Designing a minibinder against a NUDIX hydrolase

The target is a NUDIX hydrolase from Actinomycetota, or possibly one domain of it, with this sequence: MFKVVRSEVTYEGHLGRIRVDTVAFGDGEHQREIAEHLDAVGIVAIDDDDRVVLVRQYRHAVSGQLLEIPAGLCDVHGEEPADTAHRELAEEVGLAADSLVELMTFHNSAGWTDESTTLYLATGLRRVDRPDGFTAEAEEAGMTVERVPFADAVAAAIAGRVPDAKTLVGLLLAAARRAGPQD

The starting binder has 68 residues: MKKKSANVLFYEYYTPFIFAYKKGDENAYEKLKERVKNSPDLTPEEKEENLERYEKMYERLEKYRKKQ

Here is the predicted structure of the unmutated complex.
């Protein structure tokens, strides 16, 4: 039905590759440009005062600051995504969680990249020391941490004021599961 | 001041280990085990449980590192 008949890497970078696949389907062959990318995790971390932990971070791809849930790349082979999520929470915002529950995995933009993001709900937050040798660099050096009442964050998401996809999905899904039956 | 759970401490110790491991520190895992064994915040039972969890994680990390 769909068959890759040729595949060529046209760019290789630090975090991924650009691949052009020639795919046979229908009456011919068609080229598709694919951005291969590390998968990511994102963490909806809610504290004992019912506030969600958000970070304000510069994102060069959109040339601006975005308010986002803590997130990071699955950059260690053999590390499970849940362990990546715990690690990123500690590295980026200095927190650990008693409980981490998987919410979902979604495709970031299937039209051009194979990146997926796994979202977690983290509760029972405790402050922890940052890892020895950790240094905030680049975009993380300018990153700030905010605690926002969860209801206010959800209202902002509903109002269309949360333009970061993983943050939007995470906030709305966490809110919906708080109100609904467990699966 | 609230007591950190064994699971919180698990990831508090894990995070510096994985940071060193990513940089190729061949002693990272031994340092992790020593830190846990000497932890004043874990009971002996919690130490044993966490060390078993770390060993399973480390075996998996090493399996994927050696896949070349």
């Amino acid at each position: 039905m769909f068959k890759v008949v040729r595949s060529e890497v046209t760019y290789e970078g630090h975090l991924g590759r650009i691949r052009v696949d020639t795919v046979a389907f229908g009456d011919g062959e068609h080229q598709r440009e694919i951005a291969e990318h590390l998968d990511a995790v994102g963490i909806v971390a809610i504290d004992d005062d019912d506030r969600v932990v958000l970070v304000r971070q510069y994102r060069h791809a959109v040339s601006g600051q975005l308010l986002e849930i803590p997130a990071g790349l699955c950059d260690v082979h053999g590390e499970e995504p849940a362990d990546t999520a715990h690690r990123e929470l500690a590295e980026e915002v200095g927190l650990a969680a008693d409980s981490l529950v998987e919410l979902m995995t979604f495709h970031n933009s299937a039209g051009w990249t194979d990146e997926s993001t796994t979202l977690y709900l983290a509760t029972g937050l405790r402050r922890v020391d940052r890892p020895d040798g950790f240094t905030a660099e680049a975009e993380e050096a300018g990153m700030t941490v905010e605690r926002v009442p969860f209801a206010d964050a959800v209202a902002a998401a509903i109002a269309g004021r949360v333009p970061d996809a993983k943050t939007l999905v995470g906030l709305l899904l966490a809110a919906a599961r708080r109100a609904g039956p467990q699966d | 001041m609230k007591k950190k759970s064994a699971n919180v401490l698990f990831y508090e110790y894990y995070t510096p280990f994985i940071f060193a491991y990513k940089k190729g520190d061949e002693n990272a895992y031994e340092k992790l085990k020593e830190r846990v064994k000497n932890s004043p915040d874990l009971t002996p039972e919690e130490k044993e449980e966490n060390l078993e969890r770390y060993e399973k994680m480390y075996e998996r990390l090493e399996k994927y590192r050696k896949k070349q």

The target's site runs from an acidic loop, Asp75 to Glu80, across a helix bearing Asp83, His86, Arg87, Ala90 and Glu91, to strands around Asp98 and Arg126 and a loop around Pro131. The binder lays its opening loop and first helix along this surface, with its third helix against the acidic loop. All structures here, and all verdicts on whether binding rises, falls or holds, are computed rather than measured. Each variant is built on the running best and compared with it, and only an improvement is carried forward.

If K3E/L61Q were made, would binding suffer? Yes, predicted binding suffers greatly. The binder's Lys3 only grazes the target's Arg126, while its Leu61 rests on the target's Gly78 and Glu79. The variant cannot be placed reliably. Making a packed leucine polar is a plausible cause, though the charge reversal may contribute.

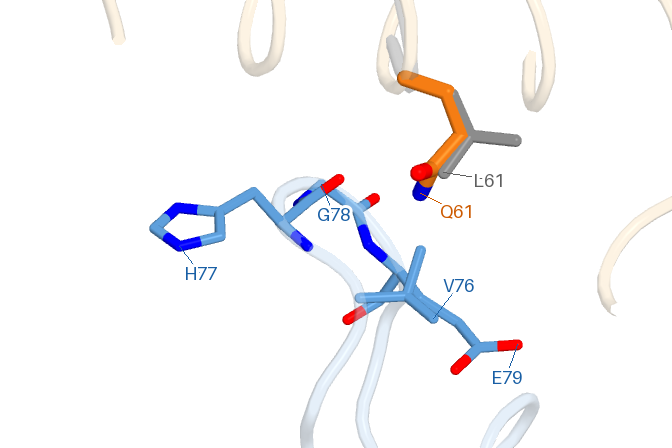
L61Q laid onto the earlier pose, with the old side chain gray, the new one orange and target residues Val76 to Glu79 blue. In every panel, a dashed line is a polar contact in that particular model; the text counts only contacts that most of the models share.

Is binding worse or better with P16A/F19A? Better, by prediction, and this becomes the running best. The binder's Ala16 touches the target's Pro131 as proline did, while Ala19 gives up the phenylalanine's contacts with target residues Pro131, Gly133 and Phe134. Lost contacts do not explain a gain. Alanine may suit the helix better, but neither edit is tested alone.

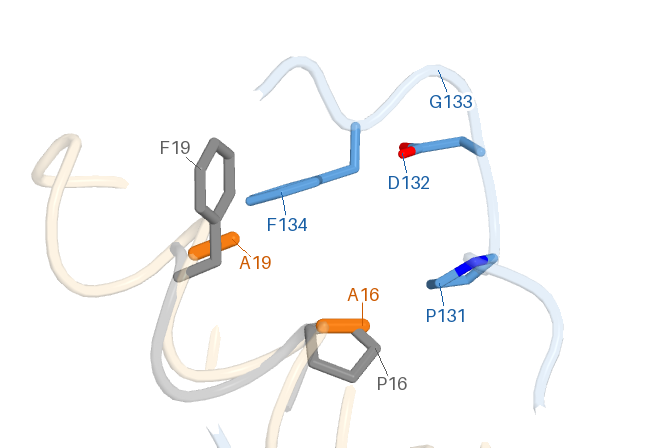
P16A and F19A beside target residues Pro131 to Phe134.

If only variants that improve binding are worth keeping, does Y11F/L61V/Y64I qualify? It doesn't; modelled binding drops sharply. The binder's Phe11 still lies against the target's Asp83 and His86 but lacks the hydroxyl that hydrogen-bonds to Asp83. Val61 trades the target's Gly78 and Glu79 for Val76, and Ile64 keeps His77 but loses Gly78. The binder's Gln68 also loses a hydrogen bond to that histidine, so the blame cannot be assigned.

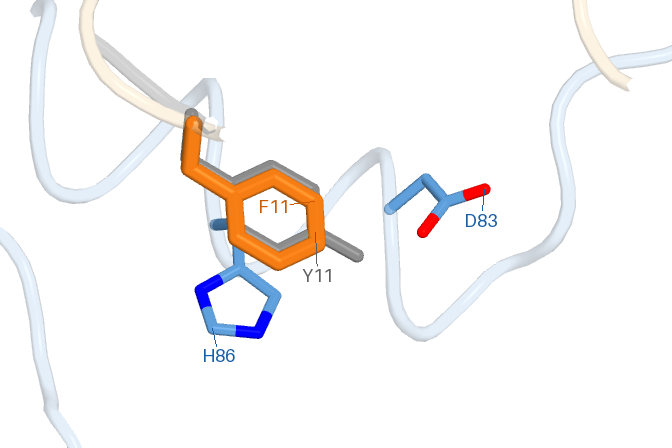
Y11F beside the target's Asp83 and His86.

Does S5T/A19G make this a weaker binder? No, predicted binding is about unchanged, and the running best stays. Threonine preserves the hydrogen bond from the binder's Ser5 to the target's Asp98 and adds some packing there. Neither alanine nor glycine at binder position 19 touches the target consistently.

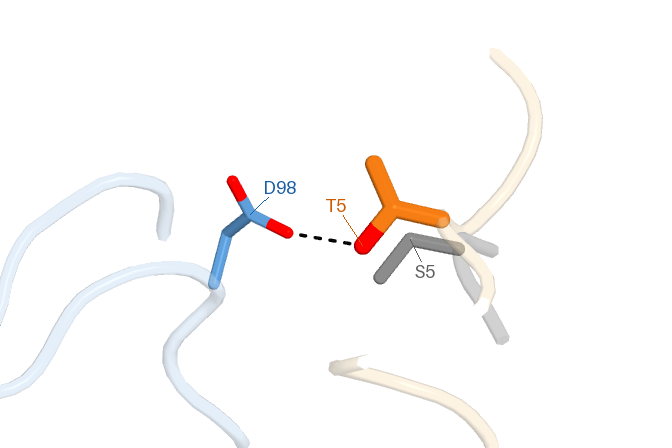
S5T beside the target's Asp98.

Good or bad for binding: Y11Q/T15E/L61I? Very bad, the prediction says, and no dependable pose emerges. The binder loses the Tyr11 ring that covers the target's Asp83 and His86, and its Leu61 changes shape. Its Thr15 sits against the target's Ala90 and Glu91, so a glutamate there may be repelled.

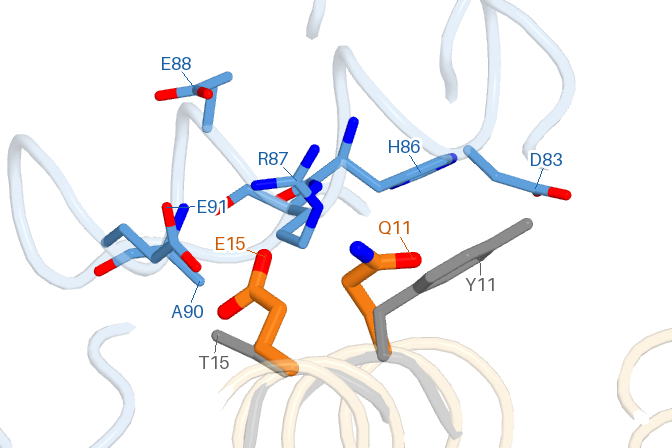
Y11Q and T15E laid onto the earlier pose, near the target's Asp83, His86, Ala90 and Glu91.

Would binding suffer with K4Q/R60V? Yes, computed binding falls a long way. Binder position 4 is marginal before and after. Arg60, however, hydrogen-bonds to the backbone of the target's Gly78 and forms a salt bridge with its Glu80, whereas valine merely touches Gly78. Several first-helix contacts disappear too. Removing a positive charge from beside the acidic loop is a likely cost.

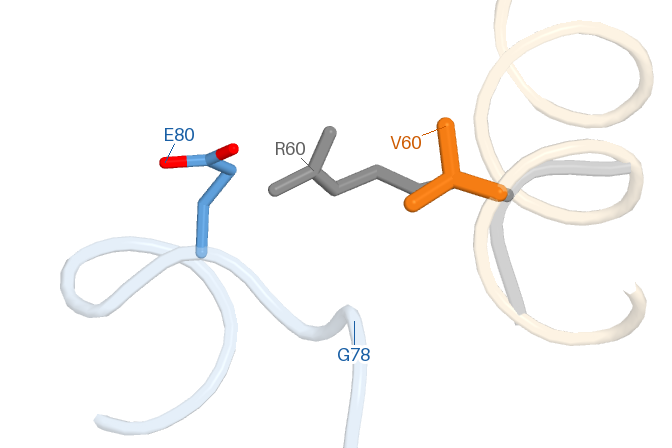
R60V beside the target's Gly78 and Glu80.

Is binding better or worse with K4Q/V8N/T15E? Far worse, as modelled, with no trustworthy pose. The binder's Val8 nestles against the target's Ala96, Asp98 and Arg126, where polar asparagine may fit poorly. Glutamate at binder position 15 is again a suspect, but again it has company.

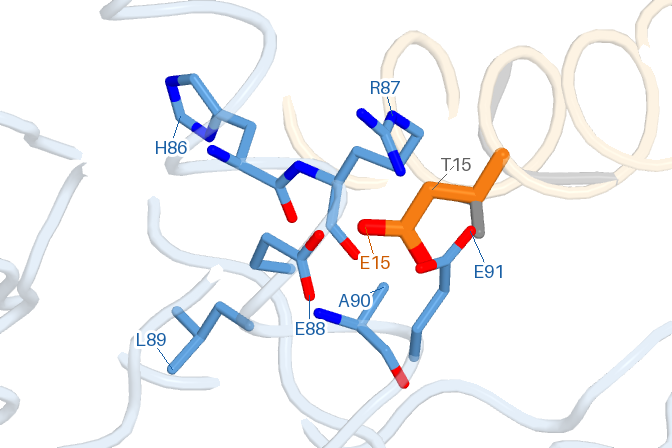
T15E laid onto the earlier pose, against target residues His86 to Glu91.

Does N7M/R60Y earn a place as an improvement? It doesn't; predicted binding plunges, and the binder's placement becomes uncertain. In the running best, Asn7 only brushes the target's His86, Ala97 and Asp98. Methionine may crowd that spot, while tyrosine removes the charge that pairs with the target's Glu80.

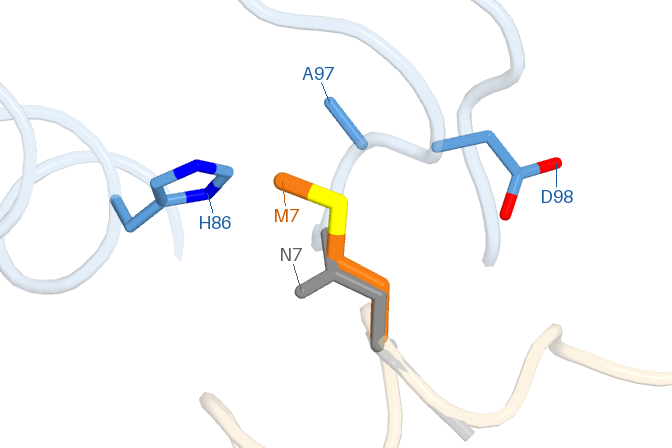
N7M laid onto the earlier pose, near the target's His86, Ala97 and Asp98.

Does V8I/M57K weaken the binder? No, it is predicted to bind much more strongly and becomes the running best. The binder's Ile8 keeps valine's contacts and also reaches the target's Ala97. Lys57 leans on the target's Asp83 as methionine did and adds a salt bridge, its long chain offering both packing and charge. Either edit could help. Meanwhile, the binder's Arg60 stays against the target's Glu80 but loses its salt bridge.

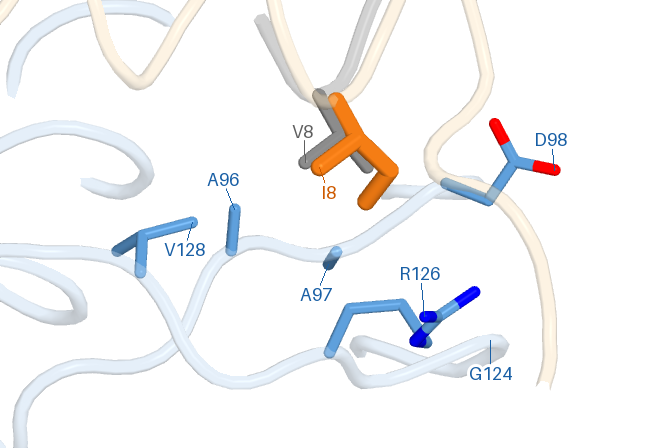
V8I among the target's Ala96, Ala97, Asp98 and Arg126.

Is I18E/A19V/K57Y good or bad for binding? Decidedly bad, by computation. The binder's Ile18 rests on the target's Arg87, whereas Glu18 lands near its like-charged Glu91. Position 19 moves from the target's Pro131 to Phe134, and Tyr57 exchanges the Asp83 salt bridge for target contacts at Val76, Glu79 and Arg87. The pose shifts and hydrogen bonds to the target's Asp98 vanish, so the new contacts apparently fail to repay the old.

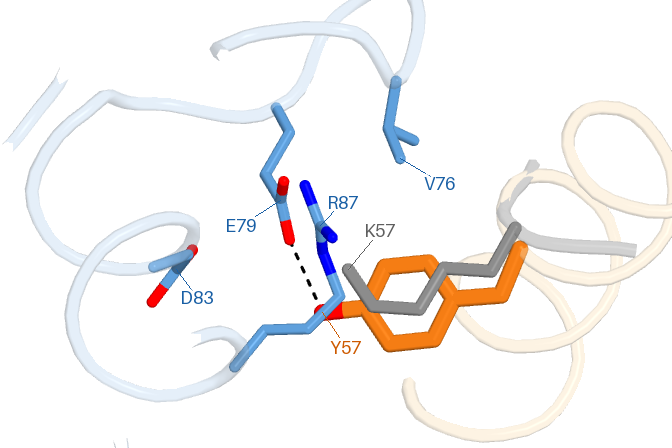
K57Y near the target's Val76, Glu79, Asp83 and Arg87, with the old binder laid onto the new pose.

If S5K/L61T were made, would binding suffer? Yes, it is expected to suffer badly. The binder's Lys5 finds no lasting partner, and both position 5 and Asn7 lose their hydrogen bonds to the target's Asp98. Thr61 only skims the acidic loop on which leucine sat. The interface seems to loosen at both ends.

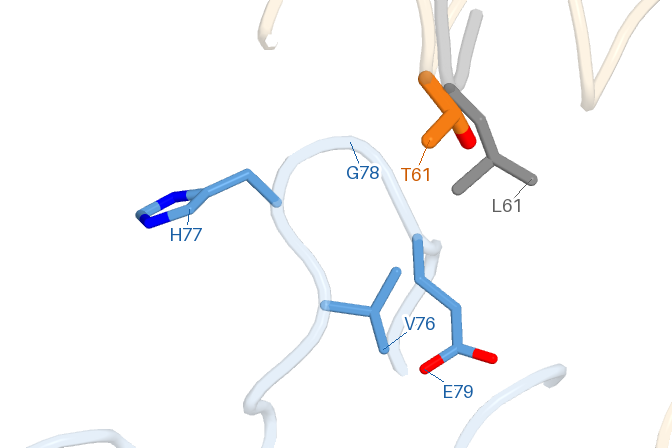
L61T beside target residues Val76 to Glu79.

Is binding worse or better with K4R/N7H? Worse, in the prediction. Binder position 4 remains peripheral. His7 replaces asparagine's hydrogen bond to the target's Asp98 backbone with one to the neighbouring Ala97 backbone, while lying against Asp98. This modest exchange does not clearly explain the decline.

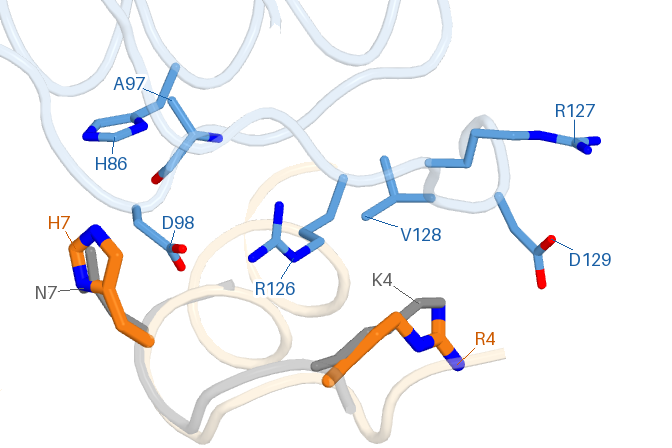
N7H and K4R near the target's Ala97, Asp98, Arg127 and Val128.

With improvement as the bar, does A16V/K22H/K57L clear it? It doesn't; computed binding is far lower. The binder's Val16 loses an already faint contact with the target's Pro131. His22 still touches the target's Val76 but drops the salt bridge to Asp75, and Leu57 hardly reaches the target's Asp83. Losing salt bridges to both aspartates is the likeliest explanation.

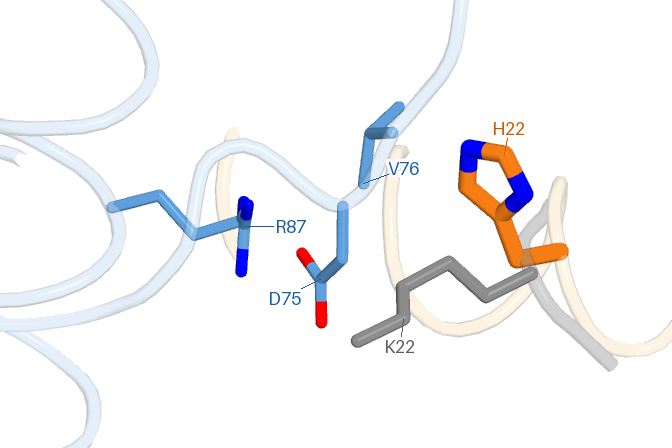
K22H beside the target's Asp75, Val76 and Arg87.

Does I8T/I18Y/R60Y make a weaker binder? Yes, a far weaker one by prediction, without a credible pose. Threonine brings polarity to the target's Ala96 patch, Tyr18 brings bulk beside the target's Arg87, and Tyr60 leaves the acidic loop with less positive charge nearby. Any of these might be responsible.

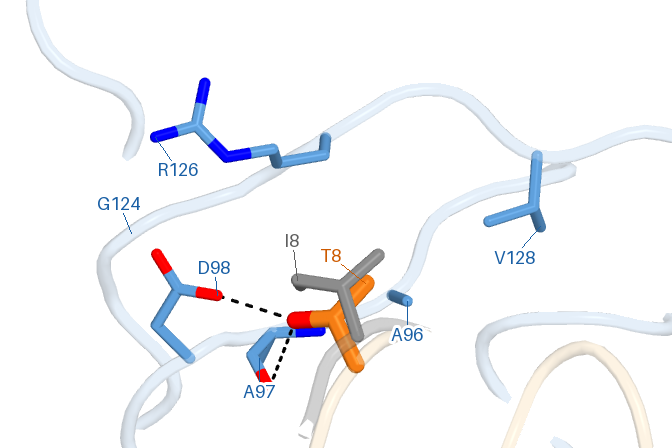
I8T laid against the target's Ala96, Ala97, Asp98 and Arg126.

Good or bad for binding: I8V/A16P? Neither; modelled binding is about level, and the running best stands. The binder's Val8 keeps the target's Asp98 and Arg126 but loses Ala96 and Ala97, while Pro16 meets the target's Pro131 more fully than alanine. Both edits restore starting residues, hinting that M57K and F19A matter more than their earlier partners, though opposing effects could be cancelling here.

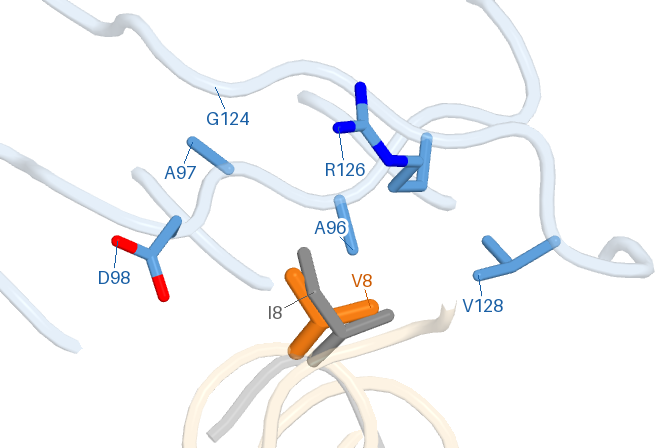
I8V among the target's Ala96, Ala97, Asp98 and Arg126.

Would N7Q/R60K/Y64A hurt binding? No, predicted binding improves, giving a new running best. The binder's Gln7 rests against the target's Asp98 without the former backbone hydrogen bond. Lys60 lets go of the target's Gly78 but forms a salt bridge with Glu80, and Ala64 also leaves Gly78, retaining the target's His77. The restored charge pair may outweigh these losses, but no edit is isolated.

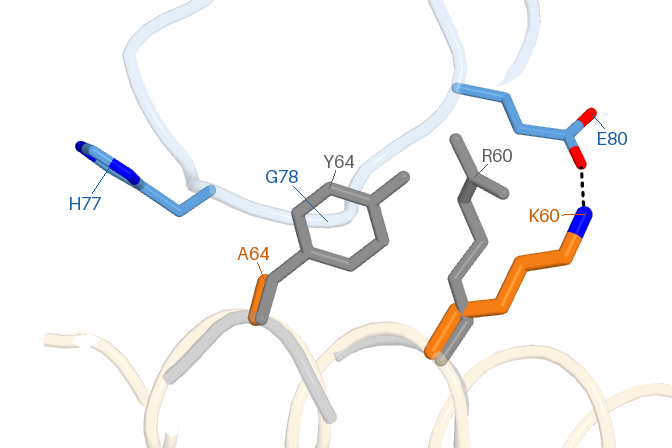
R60K and Y64A beside the target's His77, Gly78 and Glu80.

Is binding worse or better with K2Q/E12R? Much worse, as computed, and no reliable pose is found. The binder's Lys2 bonds to the target's Arg126 through its own backbone, which glutamine could also do. Its Glu12 touches the target's Val128 and hydrogen-bonds to the Asp129 backbone despite their like charges. Arginine looks complementary on paper but may sacrifice that bond.

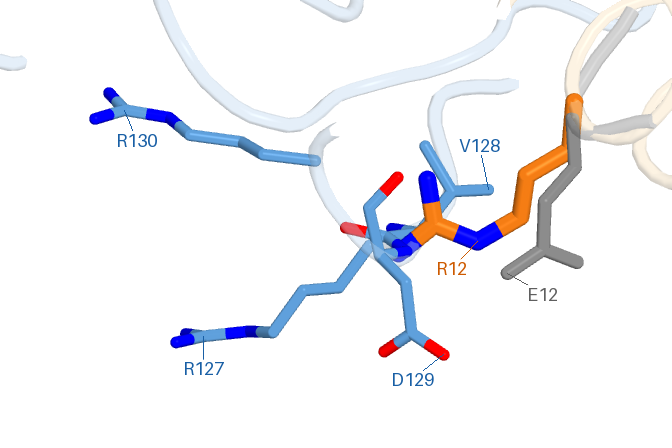
E12R laid onto the earlier pose, near target residues Arg127 to Arg130.

The best design overall carries N7Q/V8I/P16A/F19A/M57K/R60K/Y64A and is predicted to bind far better than the start, with a confidently modelled interface. Its sequence is: MKKKSAQILFYEYYTAFIAAYKKGDENAYEKLKERVKNSPDLTPEEKEENLERYEKKYEKLEKARKKQ

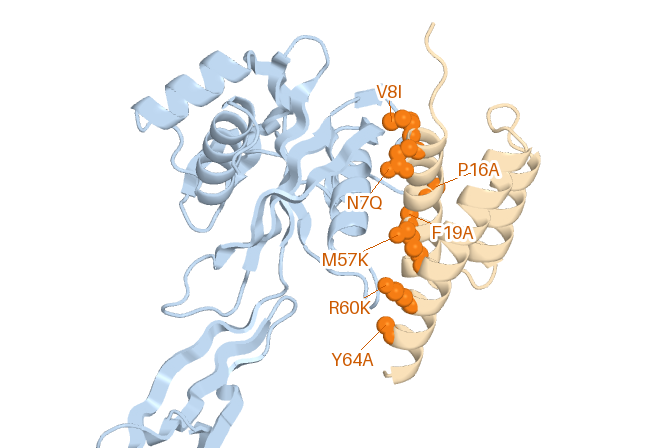
The final complex, with the target pale blue, the binder pale orange and side chains that differ from the start as orange spheres.

What, then, does this target want? The predictions favor positive side chains facing its acidic residues: binder Lys22 at Asp75, Lys57 at Asp83 and Lys60 at Glu80. They also favor keeping the binder's Leu61 on the acidic loop, Tyr11 against the target's Asp83 and His86, and uncharged Thr15 and Ile18 against the same helix. Toward the strands, they favor valine or isoleucine at binder position 8, serine or threonine at 5 to bond with the target's Asp98, and glutamate at 12 for the target's Asp129 backbone. Alanine suffices at binder positions 16, 19 and 64.

The predictions disfavor glutamate at binder positions 15 or 18 near the target's Glu91, polar replacements at 8 or 61, and loss of positive charge at 22, 57 or 60. Because every variant combines edits, each of these preferences remains an inference.